# Nanobody swaps against a STAS domain-containing protein

Target, a STAS domain-containing protein from unclassified Embleya: MYSCPSFTVTTVLAASSAVITVSGEIDVDAVPELEFALDRCLDQRSGVIRLDLGAVRFCDCAGLSALLRARLRAYGLGSTLLLHDVPPAVARLLTLTETDELFERRVAAA

Starting nanobody, numbered sequentially like the target: DVQLQASGGGSVQAGGSLRLSCVASQNILIFDQMGWYRQVPGSQRERVALIGNRRIYYAGSVEGRFTISRDNAKNSIYLQMNNLKPEDSAVYYCRAQGPRDYWGQGTQVTVSS

Folding the sequences together gives this model.
């Protein structure tokens, strides 16, 4: 069995909002694909972009940096990036780096 | 449902060129991105080049030698591979990501020293 890529992103667009669903590992290799998905959401003038992290298994500091850059880019264009279904590995990293207040997020059980 | 058909692989001497094509069965403007990945046996698939509506990405190992392009009227993307090296030998896969994630069948590229 051949291995699959460690990162997958899909995007569902609505009239003024979008959901970006990511799975696998958020690291430096994920940056280009996340940027392409964000481009599409911002081109459609999505006011709220929900980043669904429920299937993310791993996030390192490079991955966190990519999420922070995505937030900054969305904010600069008048959009809000929200984290949704944040798994423990990502939540722990946000807490350790004191960046969890930079995102409005939803826990999967909430 | 979307189908991706990749073609254009083959054997070539080092320094040579090949052009890969990937034809989608539906309008490619619905995708956030399309691109090329490659895999040698025993390794993970690696990202080679991606193209979207307003940006292009190249892996560092191919930048300057490979060119990705898109023809929206033909629902196709292309990878022009110049100055090929033995390290470029792999199965090349076309991928499209948008509402869903689609992969094409691979096409073999073999570069001889």
């Amino acid at each position: 069995m051949y291995s699959c890529p460690s990162f997958t992103v899909t995007t569902v667009l609505a009239a003024s909002s979008a959901v970006i669903t990511v799975s696998g590992e958020i690291d430096v290799d994920a940056v280009p694909e996340l940027e392409f998905a964000l481009d599409r959401c911002l081109d459609q003038r999505s006011g709220v972009i929900r980043l669904d992290l429920g299937a993310v298994r791993f996030c390192d500091c490079a991955g966190l940096s990519a999420l922070l850059r995505a937030r900054l880019r969305a904010y600069g264009l008048g959009s809000t990036l929200l984290l949704h279904d944040v798994p423990p590995a990502v939540a722990r990293l946000l807490t350790l780096t004191e960046t969890d207040e930079l995102f409005e997020r939803r826990v999967a059980a909430a | 449902d979307v189908q991706l058909q990749a073609s254009g692989g083959g054997s070539v001497q080092a320094g040579g060129s090949l052009r890969l094509s990937c034809v989608a069965s539906q309008n490619i403007l619905i995708f956030d991105q399309m691109g090329w990945y490659r895999q040698v046996p025993g390794s993970q698939r690696e990202r080679v080049a991606l193209i979207g509506n307003r940006r292009i990405y190249y892996a560092g190992s191919v930048e300057g030698r490979f060119t990705i392009s898109r023809d929206n009227a033909k629902n196709s993307i292309y990878l022009q591979m110049n100055n090929l090296k033995p390290e470029d030998s792999a199965v090349y896969y076309c991928r499209a990501q948008g509402p869903r994630d689609y992969w094409g069948q691979g096409t073999q590229v073999t570069v001889s020293s």

All structures and binding changes here were computed, and none was measured at the bench.

## Q33->F + P99->S

With Q33->F + P99->S, the starting design was outperformed in predicted binding. In CDR1, F33 gave up glutamine's hydrogen bond to the backbone of target E33 but still lay against target E33 and F36, a plausible setting for an aromatic ring. In CDR3, S99 only grazed target T10 and T11, as proline had. Neither swap could be credited alone, and both were carried forward.

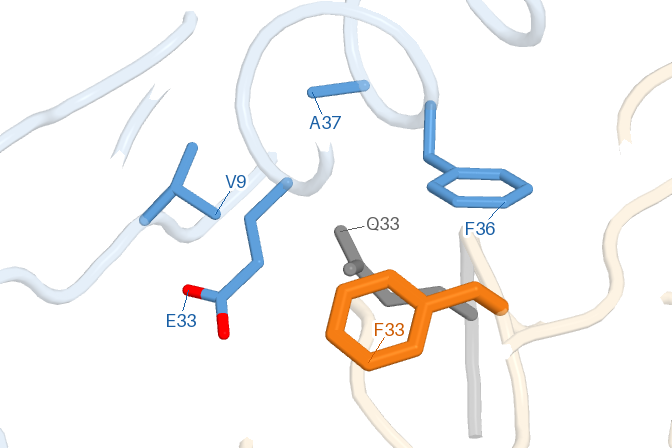
Q33->F in gray (old) and orange (new), with target V9, E33, F36 and A37 in blue. Only one of the repeated predictions is pictured each time, with dashes for its possible hydrogen bonds; a bond that most other predictions lack is treated as absent in the text.

## I30->L

This trial tested I30->L, and modelled binding held steady. The CDR1 residue hydrogen-bonded to target R40 through its backbone, which leucine could do equally well. I30 stayed.

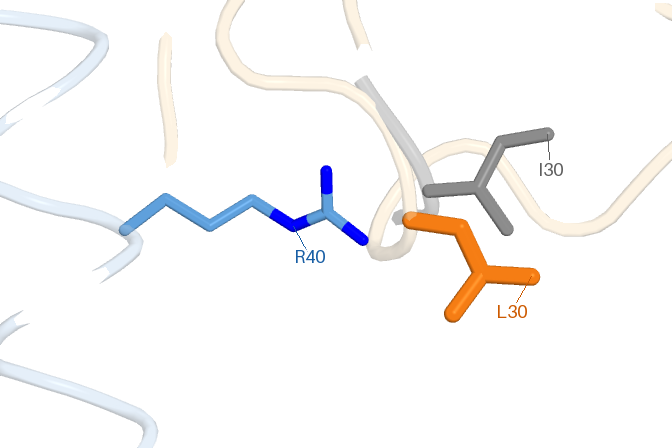
I30->L beside target R40.

## R55->W + I56->L

The affinity prediction for R55->W + I56->L was a steep decline from the best design so far. In CDR2, R55 had rested on target F36 and formed salt bridges with target E35 and D39, while I56 hardly reached the target. The variant had no reliable pose. Losing the positive charge was a likely cause, though the swaps were not separated. Both were dropped.

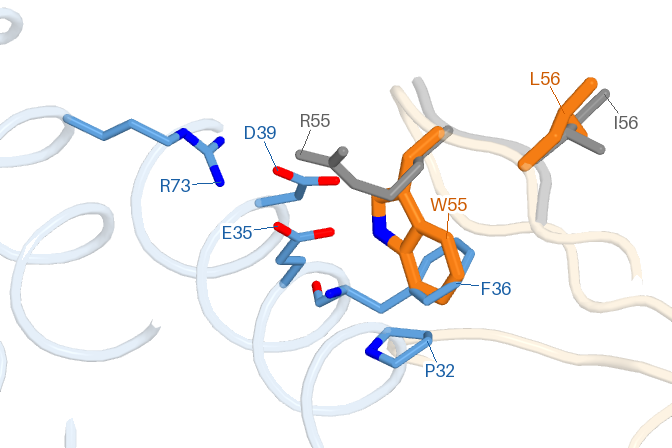
R55->W + I56->L laid onto the earlier pose, near target E35, F36 and D39.

## R55->P

Against R55->P, the best design so far remained the better predicted binder. Proline touched target F36 and D39 but had no charge to pair with target E35 or D39, which probably explained the decline. R55 was kept.

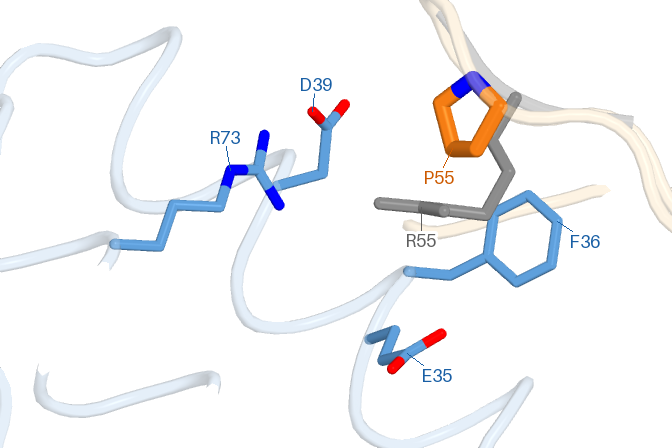
R55->P with target E35, F36, D39 and R73.

## D32->Y

D32->Y was tried, and computed binding fell sharply. The CDR1 aspartate had hydrogen-bonded to target T11, packed on target A37 and formed a salt bridge with target R40. Tyrosine made no stable contact, the pose moved, and binder I30 lost its bond to target R40. The site appeared to suit a small acidic side chain, so D32 stayed.

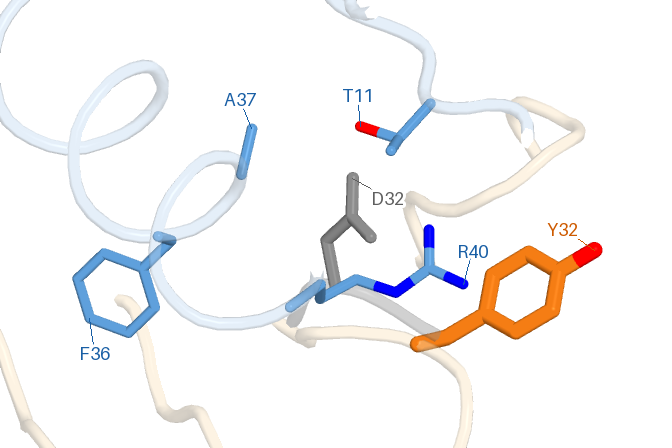
D32->Y among target T11, F36, A37 and R40.

## G52->I

For G52->I, predicted affinity was far below the best design so far. The CDR2 glycine had only brushed target F36, and isoleucine left no dependable pose. A branched side chain may have crowded the interface or strained the loop. Glycine was retained.

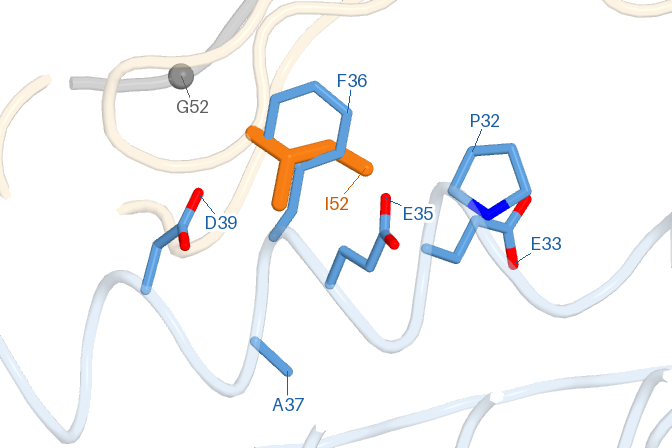
G52->I laid onto the earlier pose, near target P32, E33 and F36.

## R55->D

R55->D left the best design so far ahead by a wide margin in modelled binding. The variant could not be placed with confidence. Aspartate would have faced target E35 and D39, presumably turning attraction into repulsion, and it was discarded.

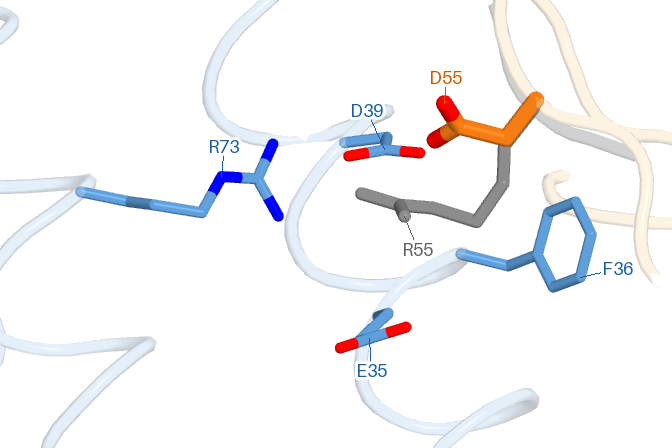
R55->D laid onto the earlier pose, near target E35, F36 and D39.

## F31->L + F33->V

The trial of F31->L + F33->V brought a large drop in predicted binding. In CDR1, position 31 lost its faint contact with target R40, and V33 packed on target F36 and R40 instead of E33 and F36. The pose shifted, and binder D32 lost its hold on target T11 and A37. Either missing ring could have been responsible, and neither swap was kept.

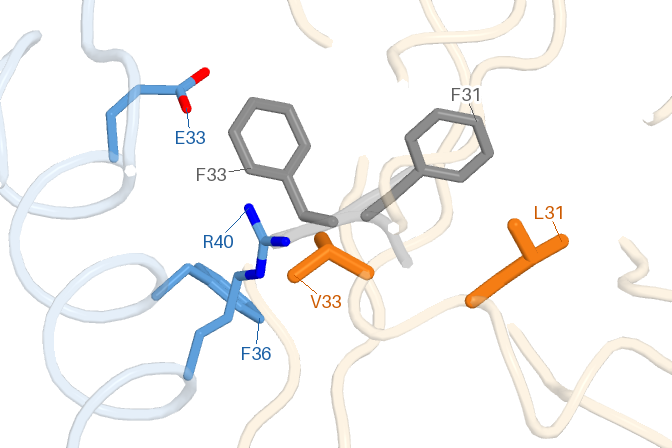
F31->L + F33->V with target E33, F36 and R40.

## R55->K

The computed affinity of R55->K declined from the best design so far. Lysine kept both the packing and the salt bridges with target E35 and D39, so the contacts did not explain the result. Arginine's broad, flat guanidinium group may have fitted better, and R55 stayed.

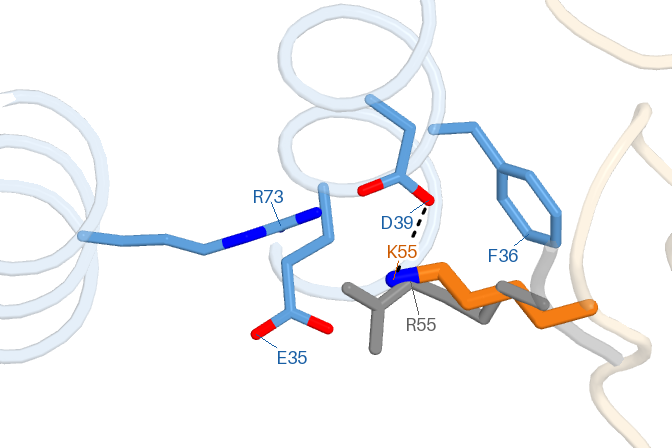
R55->K with target E35, F36, D39 and R73.

## R95->K

With R95->K, the best design so far was roughly matched in predicted binding. The CDR3 arginine had formed a salt bridge with target E33, which lysine scarcely reached. That bridge seemed dispensable, perhaps because binder R47 also paired with target E33. The swap was not adopted.

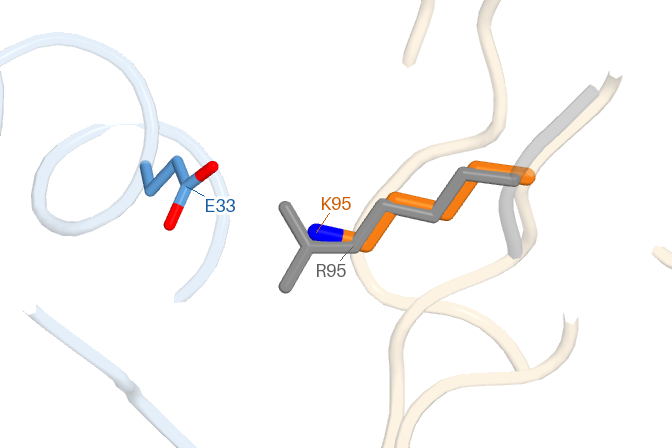
R95->K beside target E33.

## R54->S

R54->S was tested, and modelled binding rose. In CDR2, R54 had packed on target D39 and formed a salt bridge with target D43, but it also sat near the positive target R73. Serine made only glancing contact with target D39. Relief of that repulsion may have outweighed the lost bridge. S54 was carried forward.

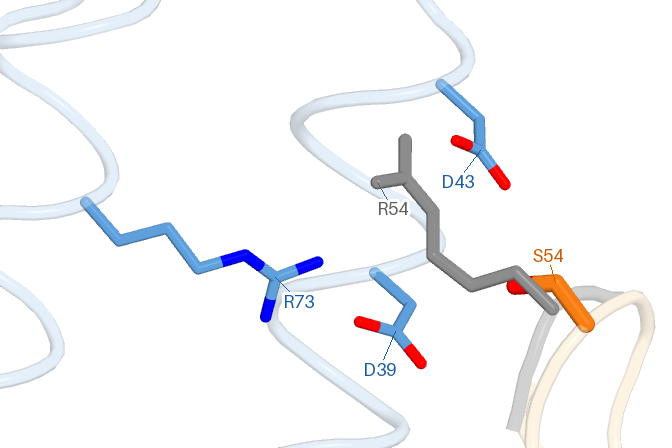
R54->S with target D39, D43 and R73.

## R55->K + Y57->K

Predicted affinity for R55->K + Y57->K fell far short of the best design so far. K55 bridged to target D39 but no longer to E35. In CDR2, Y57 had covered target P32 and F36, whereas K57 hardly met F36. R55->K alone had cost less in an earlier design, suggesting that losing the ring added to the damage. Both were dropped.

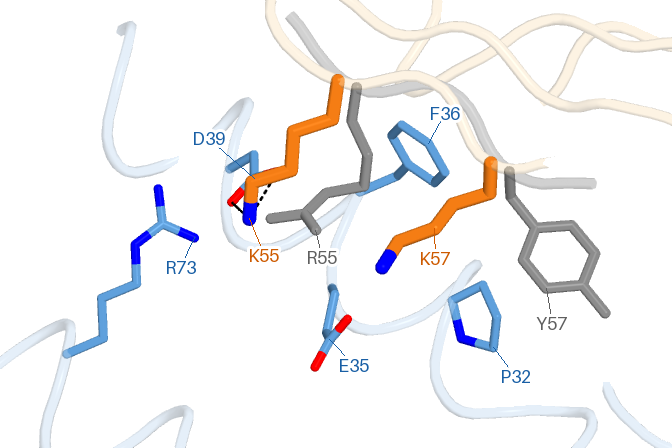
R55->K + Y57->K with target P32, E35, F36 and D39.

## F31->M

Compared with F31->M, the best design so far was still expected to bind better. Both side chains only skimmed target R40, so the contacts offered no explanation. The ring may have helped shape CDR1, and F31 stayed.

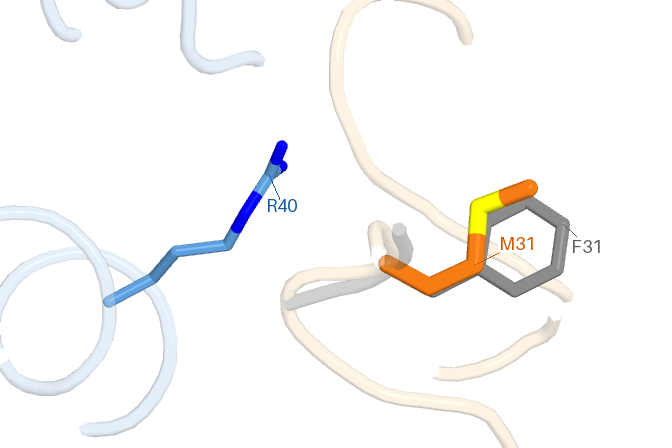
F31->M beside target R40.

## L50->T

When L50->T was tried, computed binding dropped steeply. The CDR2 position still touched target F36, but the shorter, more polar threonine probably covered its ring less well. Binder Y37 also lost its hydrogen bond to target E33. Leucine was retained.

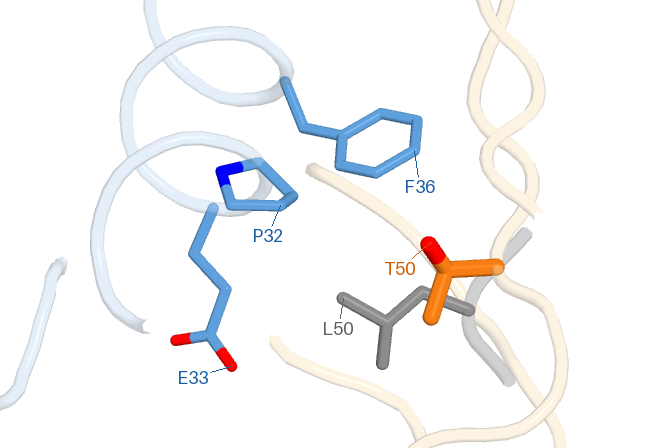
L50->T with target P32, E33 and F36.

## F33->I

The affinity prediction for F33->I was far weaker than for the best design so far. Phenylalanine had lain against target E33 and F36, and isoleucine gave no trustworthy pose. Together with the earlier valine variant, this suggested that the site tolerated beta-branched side chains poorly, even hydrophobic ones. F33 was kept.

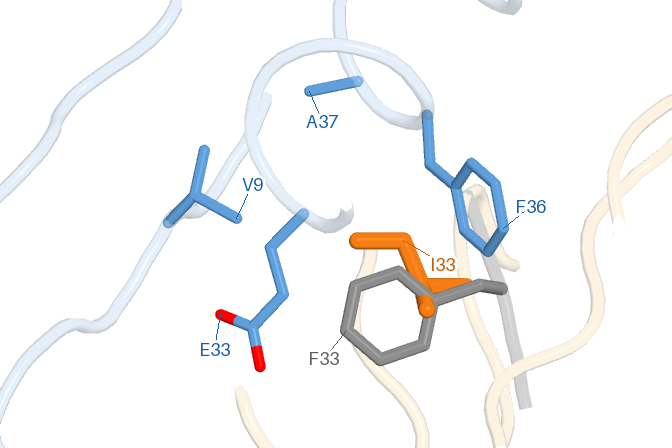
F33->I laid out with target V9, E33, F36 and A37.

## Q97->L

With Q97->L, the best design so far was surpassed in predicted binding. The CDR3 glutamine had packed on target V9 and hydrogen-bonded to its backbone, while leucine only lightly touched target V9 and E33. Binder D32 gained packing on target F36, and binder Y37 lost its bond to target E33. These contacts did not clearly explain the gain, though a nonpolar side chain may have been easier to bury. L97 was kept.

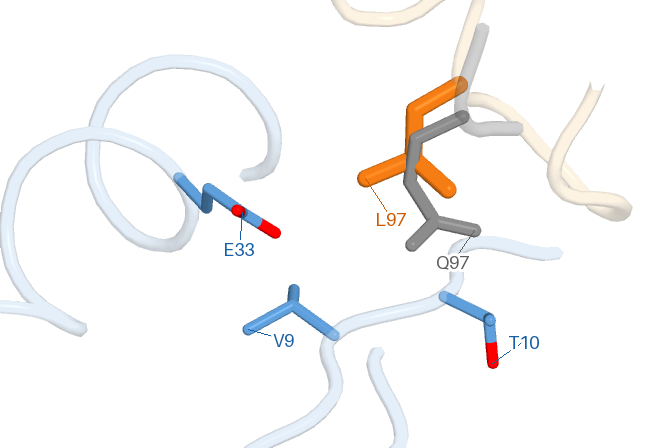
Q97->L with target V9, T10 and E33.

## The final design

The best design overall carried Q33->F + R54->S + Q97->L + P99->S. It had a confidently modelled interface and was predicted to bind far better than the start.

Final nanobody: DVQLQASGGGSVQAGGSLRLSCVASQNILIFDFMGWYRQVPGSQRERVALIGNSRIYYAGSVEGRFTISRDNAKNSIYLQMNNLKPEDSAVYYCRALGSRDYWGQGTQVTVSS

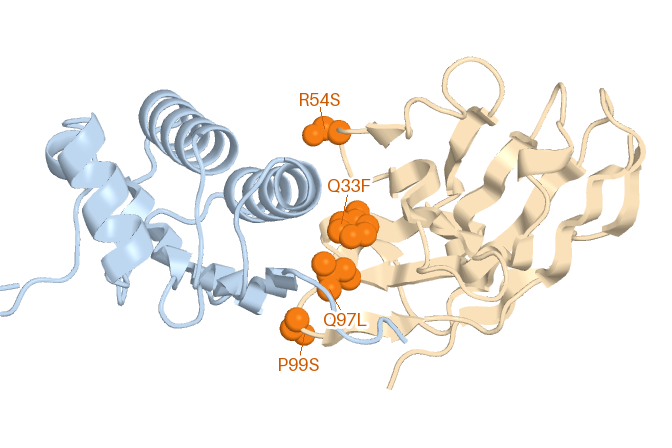
The final complex, with the target pale blue, the binder pale orange and the changed side chains as orange spheres.

## What this target wants from a binder

The predictions favored hydrophobic cover for the helical target F36, supplied by binder F33, L50 and Y57. Around it, they favored matched charges: binder D32 against target R40 and T11, and binder R55 against target E35 and D39, where even lysine fell short. In the final model, binder R47 and R95 also paired with target E33, and the backbone of binder G98 and S99 hydrogen-bonded to the target strand at T11.

Among binder positions with little direct contact, the predictions preferred phenylalanine at 31, glycine at 52, serine over arginine at 54 and leucine over glutamine at 97. Conservative swaps at 30 and 95 made little difference. The changes to avoid, by these predictions, were a bulky neutral residue at 32, beta-branched residues at 33, 50 or 52, any tested replacement for R55, and probably lysine at 57.